Biochemist: The target is a peptidase inhibitor family I36 protein from Actinomycetes, and the binder is an antibody Fv.

Target: MRNRRMALGLVTSAAAAVALSSAGTAQAAPTGAADANGPSGCNNNVCVYTAYTGSGYQVWAEFDHSSVQDGHLDVWGPGLSRRSSPNGYWPAGHDTQRWSGQGDGQVCAEGWSRYGGQWHSVGLPCVTI

Starting design: VH: EVQLVESGGGLVQPGGSLRLSCATSGFTFSDYWMSWVRQAPGKGLVWIGEVDPDGDIVNYTPSLKDQFTISRDNAKNTLYLQMNSLRAEDTAVYYCTRIPTGPNGGNIGYLDYWGQGTLVTVSS VL: DIQMTQSPSSLSASVGDRVTITCRASQDIRRKLNWYQQKPGKAPKLLIYYADSLQSGVPSRFSGSGSGTDFTFTISSLQPEDIATYYCQQYYRIRYTFGQGTKLEIK

Predicted complex (target, then binder):
């Protein structure tokens, strides 16, 4: 499962007895709609891509030209702590999910490949948002 | 069998609004990016936009983003296109399309299944 | 935005001929390019993705190649059922664009 959907740890907090009315379910407008391409860049076997949104940016990454048999991609940036893709087989050119952040600064990705029992960084592109 | 069935097309006056629906079946709708594409009579394909599996991320062709809104209802396995301020140049067949987003976590950017399309005619 | 230009706009060829259609991007799109077939009166069908990968169920006479800005689509031996309009489509970053299409007819 590429999105890390953890089993819910159920801590019932007796927070709100907000009476849920029978009002129809409002269709939530999509958040994070991209307005424009942001900067992108590649380093070694990893590329990072960004897009601007009305409230910030989106980021995603890929392995550039060589498939990784056992590995993952990390991204981070302003308003976005390090996020990791699922570990496993990654064909070249296949994108991670997209993550959202906000603020100005460097947005980076890092690709990891496991071989010989050890993890190896195979690229660390950064771009300025 | 993967099926995408568009509905809601028809005749509308200039300045009018229309909402298209795309009913889906034969796959886990909430796992996939979905997209709309249109084709004016005798013309080529124009990408309108896309929405991610959760409905959180939407991308549009820039000239259309103020006029069109893409949304989805995963409980109903349905993709929507809201079209506003319609003009004669919006006359087209509108296609619902699917983008693979399987276990590898990404949008691969190709449209592997297409509906039959629904015709929207904007005319006075 | 990225513009995709197909050549030729139309062509006629005989059964058994090798057919080549080209697609040029206005900027480097790496290998983020797909090819679609649209038969008259029908929705488009994906043939090739990521420049050269053949979609499942597509006959091996169809192929693609290229990277960067210049891409080629080939039918190695034209068949009667290949009458269609062919489109390239780029997906570099957040926006997709299609080429204007190439109409293929059989002589």
């Amino acid at each position: 499962m590429r999105n890390r959907r953890m089993a819910l740890g159920l801590v019932t907090s007796a927070a709100a007895a907000v009476a849920l009315s029978s009002a129809g379910t409002a269709q939530a407008a999509p958040t994070g709609a991209a307005d424009a391409n942001g900067p992108s860049g590649c380093n070694n076997n990893v590329c990072v891509y960004t897009a601007y949104t009305g409230s910030g940016y989106q980021v995603w990454a890929e392995f550039d030209h060589s498939s990784v048999q056992d590995g993952h991609l990390d991204v981070w940036g302003p308003g976005l702590s390090r996020r990791s893709s699922p570990n496993g087989y990654w064909p070249a050119g296949h994108d991670t999910q997209r993550w959202s952040g906000q603020g100005d600064g460097q947005v980076c990705a890092e690709g990891w490949s496991r071989y010989g029992g050890q993890w190896h960084s195979v690229g660390l592109p950064c771009v300025t948002i | 069998e993967v099926q995408l069935v568009e509905s809601g097309g028809g005749l509308v006056q200039p300045g009018g609004s229309l909402r298209l629906s795309c009913a889906t079946s034969g796959f886990t709708f909430s796992d996939y990016w979905m997209s709309w594409v249109r084709q004016a009579p005798g013309k080529g394909l124009v990408w309108i936009g896309e929405v991610d599996p959760d409905g959180d991320i939407v991308n549009y062709t820039p000239s259309l983003k103020d006029q069109f809104t893409i949304s989805r209802d995963n409980a109903k396995n349905t993709l929507y296109l809201q079209m506003n301020s319609l003009r004669a140049e919006d006359t087209a067949v509108y296609y619902c399309t699917r983008i693979p987003t399987g276990p590898n976590g990404g949008n691969i950017g190709y449209l592997d299944y297409w509906g039959q399309g629904t015709l929207v005619t904007v005319s006075s | 935005d990225i513009q995709m230009t197909q050549s030729p706009s139309s062509l006629s060829a005989s059964v058994g001929d090798r057919v080549t259609i080209t697609c040029r991007a206005s900027q480097d799109i790496r290998r983020k390019l797909n090819w679609y077939q649209q038969k008259p009166g029908k929705a488009p069908k994906l043939l090739i993705y990521y420049a050269d990968s053949l979609q499942s169920g597509v006959p091996s006479r169809f192929s693609g190649s290229g990277s960067g800005t210049d891409f080629t689509f080939t039918i190695s031996s034209l068949q009667p059922e290949d009458i269609a309009t062919y489109y390239c489509q780029q997906y570099y970053r957040i926006r997709y664009t299609f080429g204007q299409g190439t109409k293929l007819e059989i002589k």

What does the site look like?

Structural biologist: It spans strands and loops, with acidic Asp35, Glu62, Asp64 and Asp95, basic Arg98, and a partly nonpolar patch around Ala36, Tyr49 and Trp60. All structures and binding effects here are predictions, not laboratory measurements. Binder residues carry H: or L: for the heavy or light chain, target residues have no prefix, and numbering is sequential along each chain.

Biochemist: Round one is H:I57L + H:G105S + L:R30E. What happens?

Structural biologist: The predicted effect is strongly negative, so the starting design stays the parent, the one we build on. H:Ile57 in CDR-H2 rests against Gln58 and Arg98, H:Gly105 in CDR-H3 grazes the target, and L:Arg30 in CDR-L1 forms salt bridges with Glu62 and Asp64. The variant cannot be placed reliably. Glutamate probably repels those acids, though its effect is not isolated.

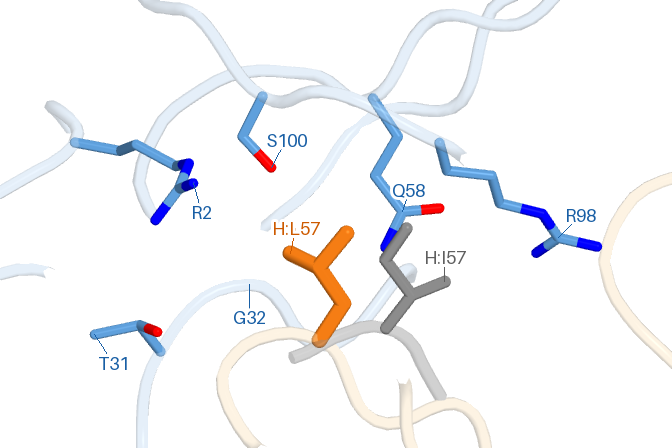
H:I57L near Gln58 and Arg98, with the old side chain gray, the new one orange and target residues blue. The close-ups each come from a single predicted structure, whose polar contacts are dashed; the text counts only contacts that most of the models share.

Biochemist: What about L:R31K?

Structural biologist: It is predicted to be harmless but no improvement, and is not kept. The pose shifts, yet neither basic side chain at this CDR-L1 position holds a steady target contact.

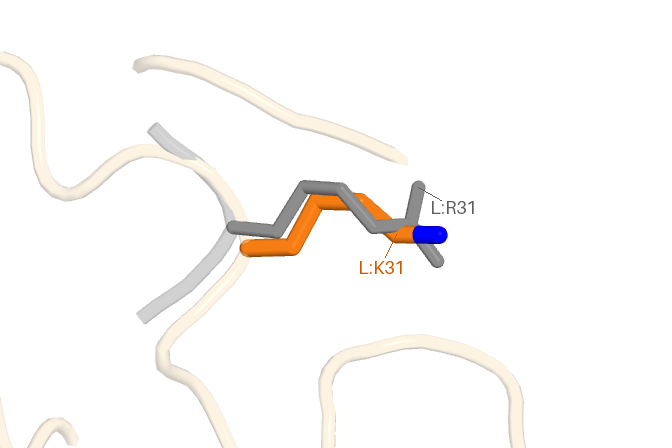
L:R31K, with no target residue close enough to draw.

Biochemist: And H:P103Y, in CDR-H3?

Structural biologist: The predicted effect is neutral, and the parent stands. Proline has no stable contact, whereas tyrosine lies against Gly88, Tyr89 and Trp90 and hydrogen-bonds to the Tyr89 backbone. Added contacts need not bring a gain.

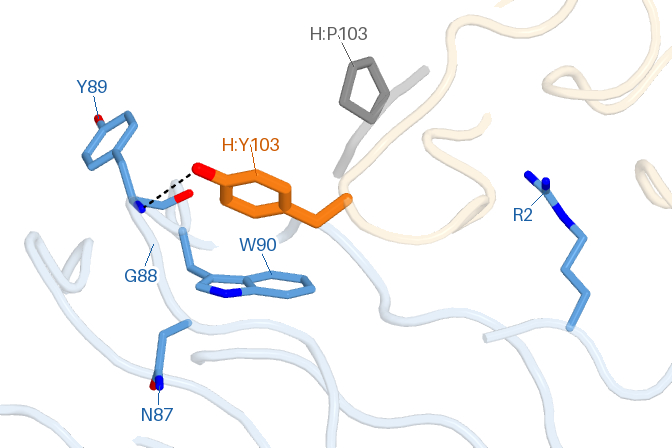
H:P103Y beside Gly88, Tyr89 and Trp90.

Biochemist: How does L:Y50L fare?

Structural biologist: It is predicted to diminish binding and is dropped. This CDR-L2 tyrosine covers Ala92 and Gly93, and with leucine there is no dependable pose. A flat ring may suit these small residues better than a branched chain does.

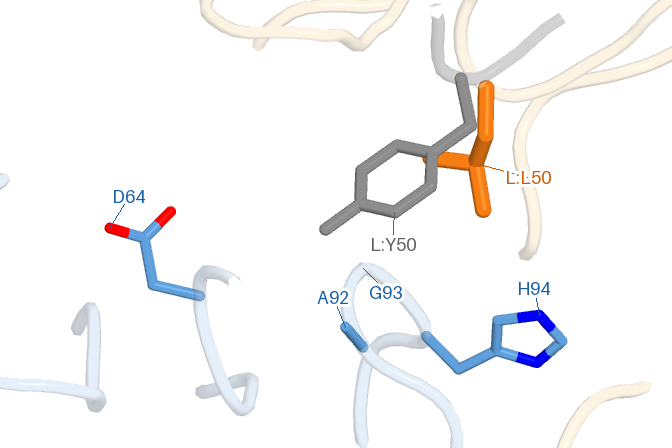
L:Y50L beside Ala92 and Gly93.

Biochemist: Round five combines H:I57T + L:R95W.

Structural biologist: That pair is predicted to be harmful, leaving the parent unchanged. H:Ile57 contacts Gln58 and Arg98, while L:Arg95 in CDR-L3 hydrogen-bonds to the Asp35 backbone. The variant's placement is uncertain. Threonine offers less nonpolar surface and tryptophan lacks arginine's flexible reach, so either could be responsible.

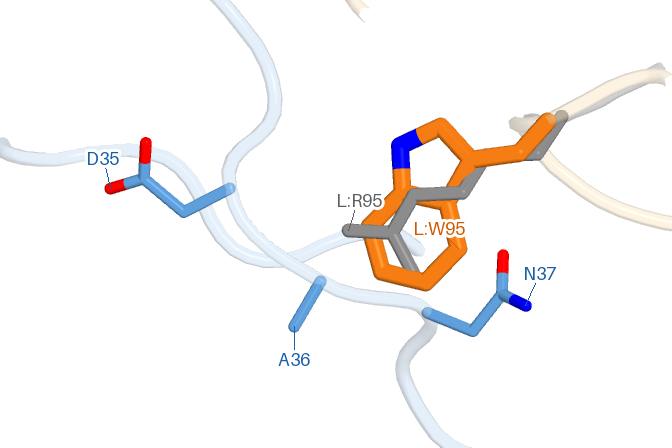
L:R95W laid onto the parent's pose, near Asp35, Ala36 and Asn37.

Biochemist: What does H:N107R do?

Structural biologist: It is predicted to boost binding, and this variant becomes the parent. The CDR-H3 asparagine only brushes Asp95 and Arg98. Arginine sits close to Arg98, and like charges ordinarily repel, so the contacts do not explain the gain.

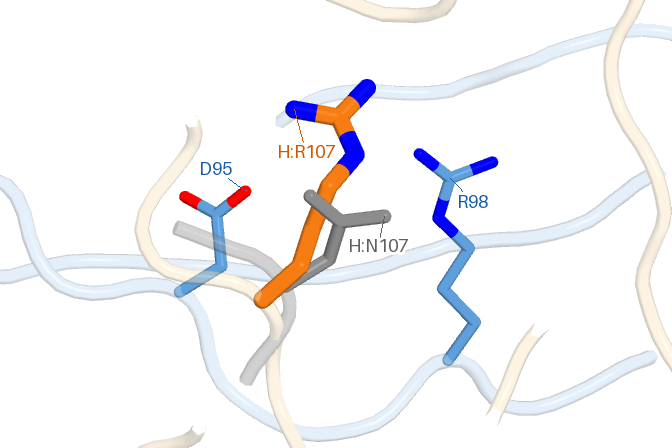
H:N107R near Asp95 and Arg98.

Biochemist: Next is H:G55T + H:I108L.

Structural biologist: The predicted effect is strongly positive, and both mutations are carried forward. In CDR-H2, H:Gly55 has no steady partner, while threonine lightly touches Pro30, Gln58 and Arg98. In CDR-H3, H:Leu108 leans on His94 as isoleucine does. The pose shifts: H:Ile57 leaves Arg98 and gains Ala33 and Ala34, framework H:Tyr60 meets Ala33, and H:Asn104 leaves Pro86. A better fit along that alanine stretch may be the reason, but neither mutation can be credited alone.

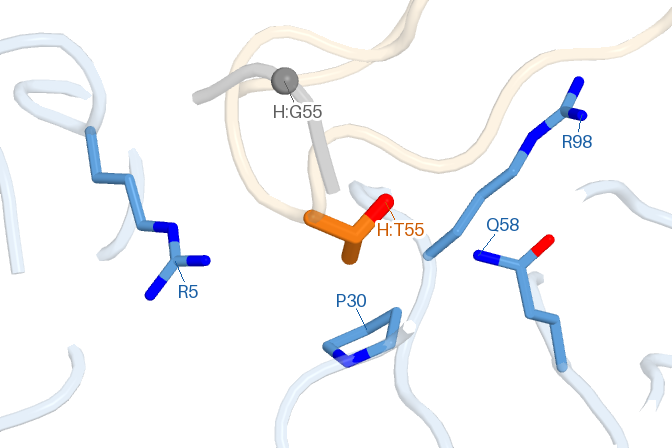
H:G55T near Pro30, Gln58 and Arg98, with the old binder laid onto the new pose.

Biochemist: What comes of H:D31R + L:Y50V?

Structural biologist: They are predicted to be very harmful, and neither is kept. H:Asp31 in CDR-H1 skims Asn3 and Arg4, while L:Tyr50 now hydrogen-bonds to the Ala92 backbone and covers Gly93. Neither replacement holds a contact. Losing the tyrosine probably matters, as it does with leucine, though a positive charge near Arg4 could contribute.

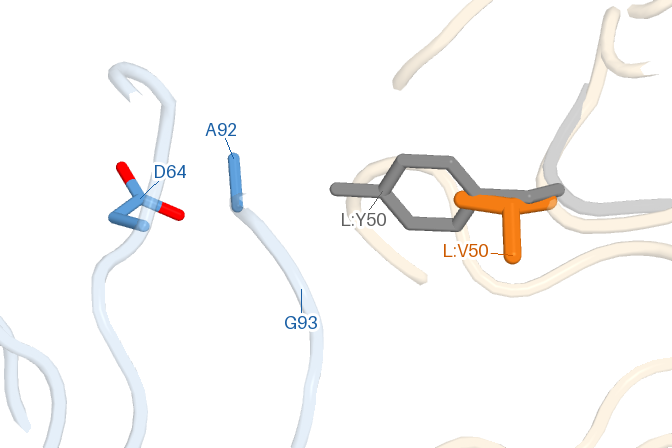
L:Y50V near Asp64, Ala92 and Gly93.

Biochemist: And L:Y91H, in CDR-L3?

Structural biologist: Its predicted effect is negative, so tyrosine stays. Neither residue steadily touches the target, but the pose moves. Despite some new packing, H:Val58 loses its backbone hydrogen bond with Ala34, and H:Tyr60 leaves Ala33. The original residue may support the binding loops from within.

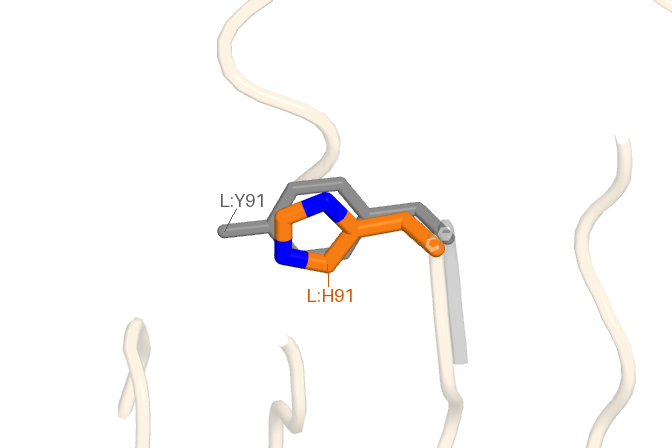
L:Y91H, with no target residue within drawing range.

Biochemist: Round ten is L:I94A.

Structural biologist: This is predicted to diminish binding sharply and is discarded. The CDR-L3 isoleucine nestles against Ala36, Asn37 and Trp60. Alanine keeps the backbone hydrogen bond to Asn37 but loses that packing, and the pose shifts. A methyl group seems too small to fill the space.

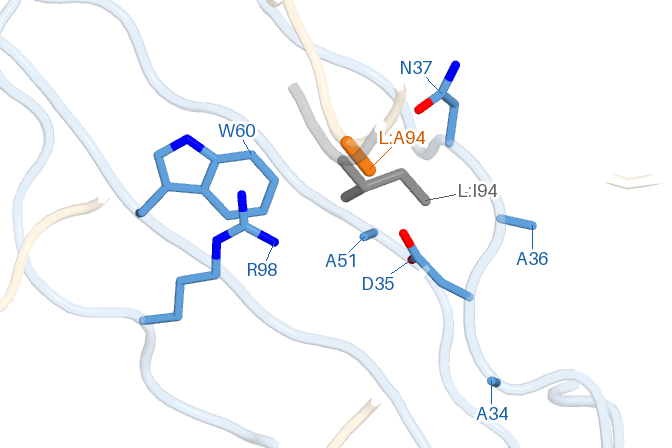
L:I94A among Ala36, Asn37, Ala51 and Trp60.

Biochemist: How about H:D31W + L:K32L?

Structural biologist: The predicted effect is strongly negative, and the parent stands. H:Asp31 makes only glancing contacts, but L:Lys32 in CDR-L1 forms salt bridges with Glu62 and Asp95 and hydrogen-bonds to the Gly93 backbone. No trustworthy pose emerges for the variant. Leucine's side chain can make none of those bonds, which is the likelier cause, although the bulky tryptophan cannot be excluded.

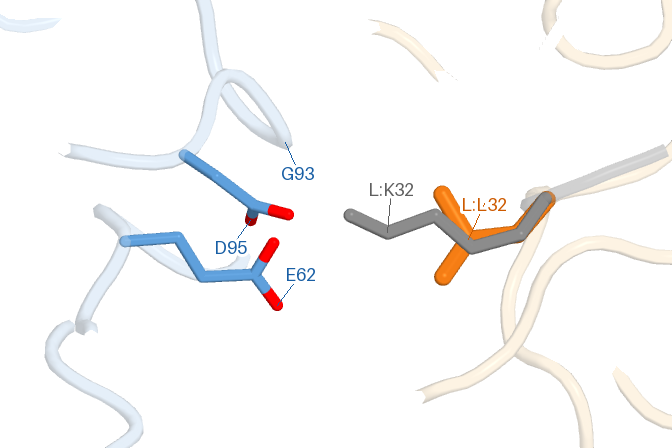
L:K32L laid onto the parent's pose, near Glu62, Gly93 and Asp95.

Biochemist: What happens with H:G105Q + L:R93L?

Structural biologist: Together they are predicted to be harmful and are not adopted. Glutamine loses glycine's faint contacts with Asp95, Thr96 and Gln97. In CDR-L3, leucine keeps arginine's packing against Asn37 and Tyr49 and adds Trp60, but gives up the hydrogen bond to Ser40. The pose also shifts, costing CDR-H2 its contacts with Ala34. Either mutation could contribute.

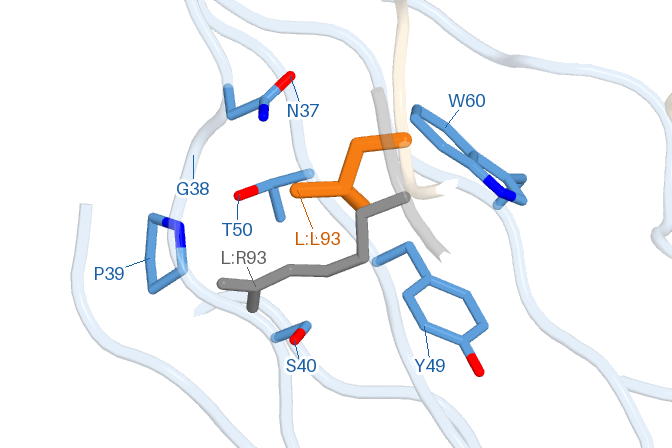
L:R93L near Asn37, Ser40, Tyr49 and Trp60.

Biochemist: And L:R93W by itself?

Structural biologist: It is predicted to diminish binding greatly, so arginine remains. Tryptophan presses against Asn37, Ser40, Tyr49 and Trp60, but the hydrogen bonds to Ser40 and Arg98 disappear, as does the one from L:Lys32 to Gly93. Both replacements suggest that a flexible, charged hydrogen-bond donor suits this position better than hydrophobic bulk.

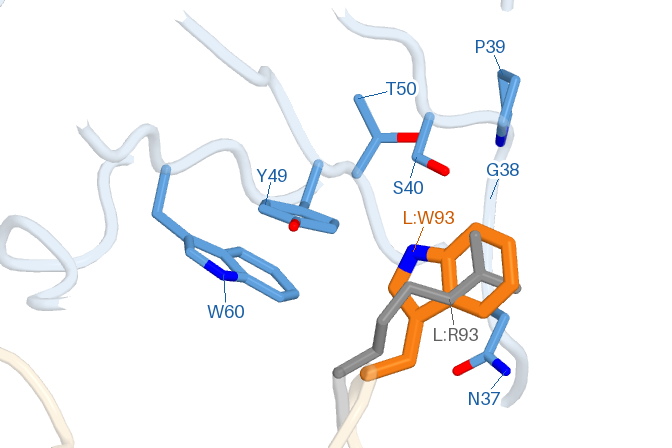
L:R93W beside Asn37, Ser40, Tyr49 and Trp60.

Biochemist: Next comes H:V58T + L:R95L.

Structural biologist: This pair is predicted to be very harmful and is dropped. The backbone of H:Val58 in CDR-H2 pairs with those of Gly32 and Ala34, whereas threonine keeps only Ala34. L:Leu95 touches Asn37 but lacks arginine's bond to the Asp35 backbone, and the pose shifts. Losing two backbone anchors may explain the result, though the mutations' shares are unknown.

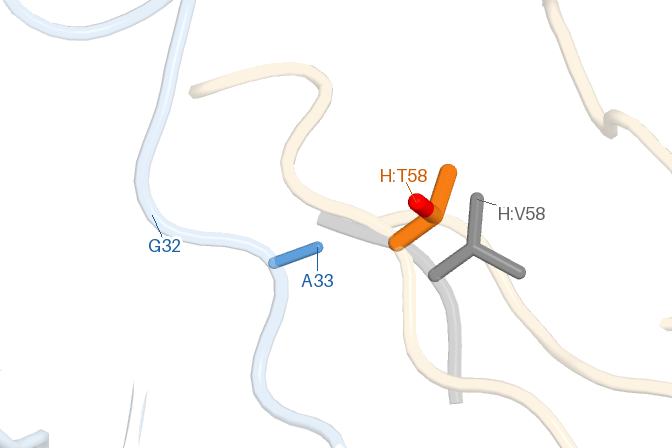
H:V58T beside Gly32 and Ala33.

Biochemist: What about H:N104G + L:Y92F + L:I94L?

Structural biologist: The combination is predicted to be helpful and becomes the parent. In CDR-H3, glycine gives up asparagine's bond to the Tyr89 backbone and its contact with Trp90, only grazing Pro86 and Gln97, while H:Pro103 settles against Trp90. L:Phe92 meets Tyr49 as tyrosine does, suggesting the hydroxyl is dispensable. L:Leu94 retains Ala36 and Asn37 and exchanges Trp60 for Ala34 and Ala51, apparently supplying the bulk that alanine lacks. Which mutation brings the gain is unresolved.

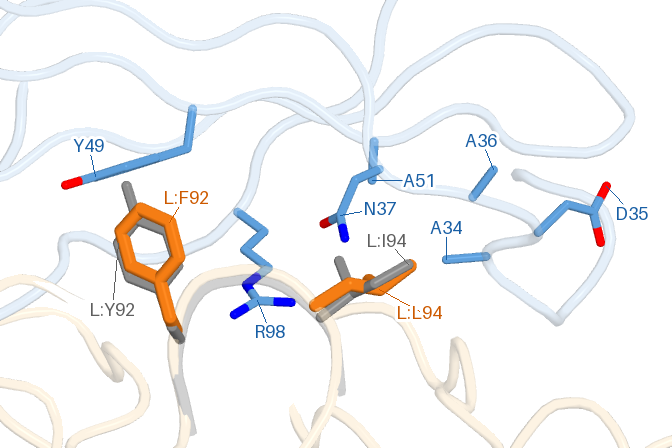
L:Y92F + L:I94L near Ala34, Ala36, Asn37, Tyr49 and Ala51.

Biochemist: Which design is best overall?

Structural biologist: That one, carrying H:G55T + H:N104G + H:N107R + H:I108L + L:Y92F + L:I94L. Together these are predicted to boost binding greatly over the start, with a confidently modelled interface.

Final design: VH: EVQLVESGGGLVQPGGSLRLSCATSGFTFSDYWMSWVRQAPGKGLVWIGEVDPDTDIVNYTPSLKDQFTISRDNAKNTLYLQMNSLRAEDTAVYYCTRIPTGPGGGRLGYLDYWGQGTLVTVSS VL: DIQMTQSPSSLSASVGDRVTITCRASQDIRRKLNWYQQKPGKAPKLLIYYADSLQSGVPSRFSGSGSGTDFTFTISSLQPEDIATYYCQQYFRLRYTFGQGTKLEIK

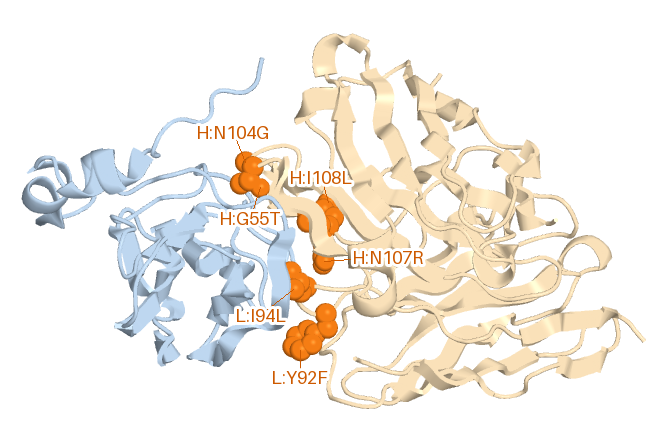
The final complex, with the target pale blue, the binder pale orange and side chains that differ from the start as orange spheres.

Biochemist: So what does this target want from a binder?

Structural biologist: The predictions favor positive side chains facing its acids: L:Arg30 at Asp64, L:Lys32 at Glu62 and Asp95, and the untested H:Lys65 at Asp35. They favor tyrosine at L:50 over Ala92 and Gly93, an aromatic ring at L:92 against Tyr49, and leucine or isoleucine at L:94, flanked by hydrogen-bonding arginines at L:93 and L:95.

On the heavy chain, they favor H:Ile57 packing and H:Val58 backbone pairing along Gly32 to Ala34, H:Thr55 together with H:Leu108, and H:Arg107 for reasons the contacts leave open.

They argue against shrinking L:94, putting aliphatic residues at L:50, or placing histidine at L:91, even though that position has no steady target contact. They also disfavor swapping the light chain's contacting basic residues for acidic or hydrophobic ones, though only at L:93 is that effect isolated.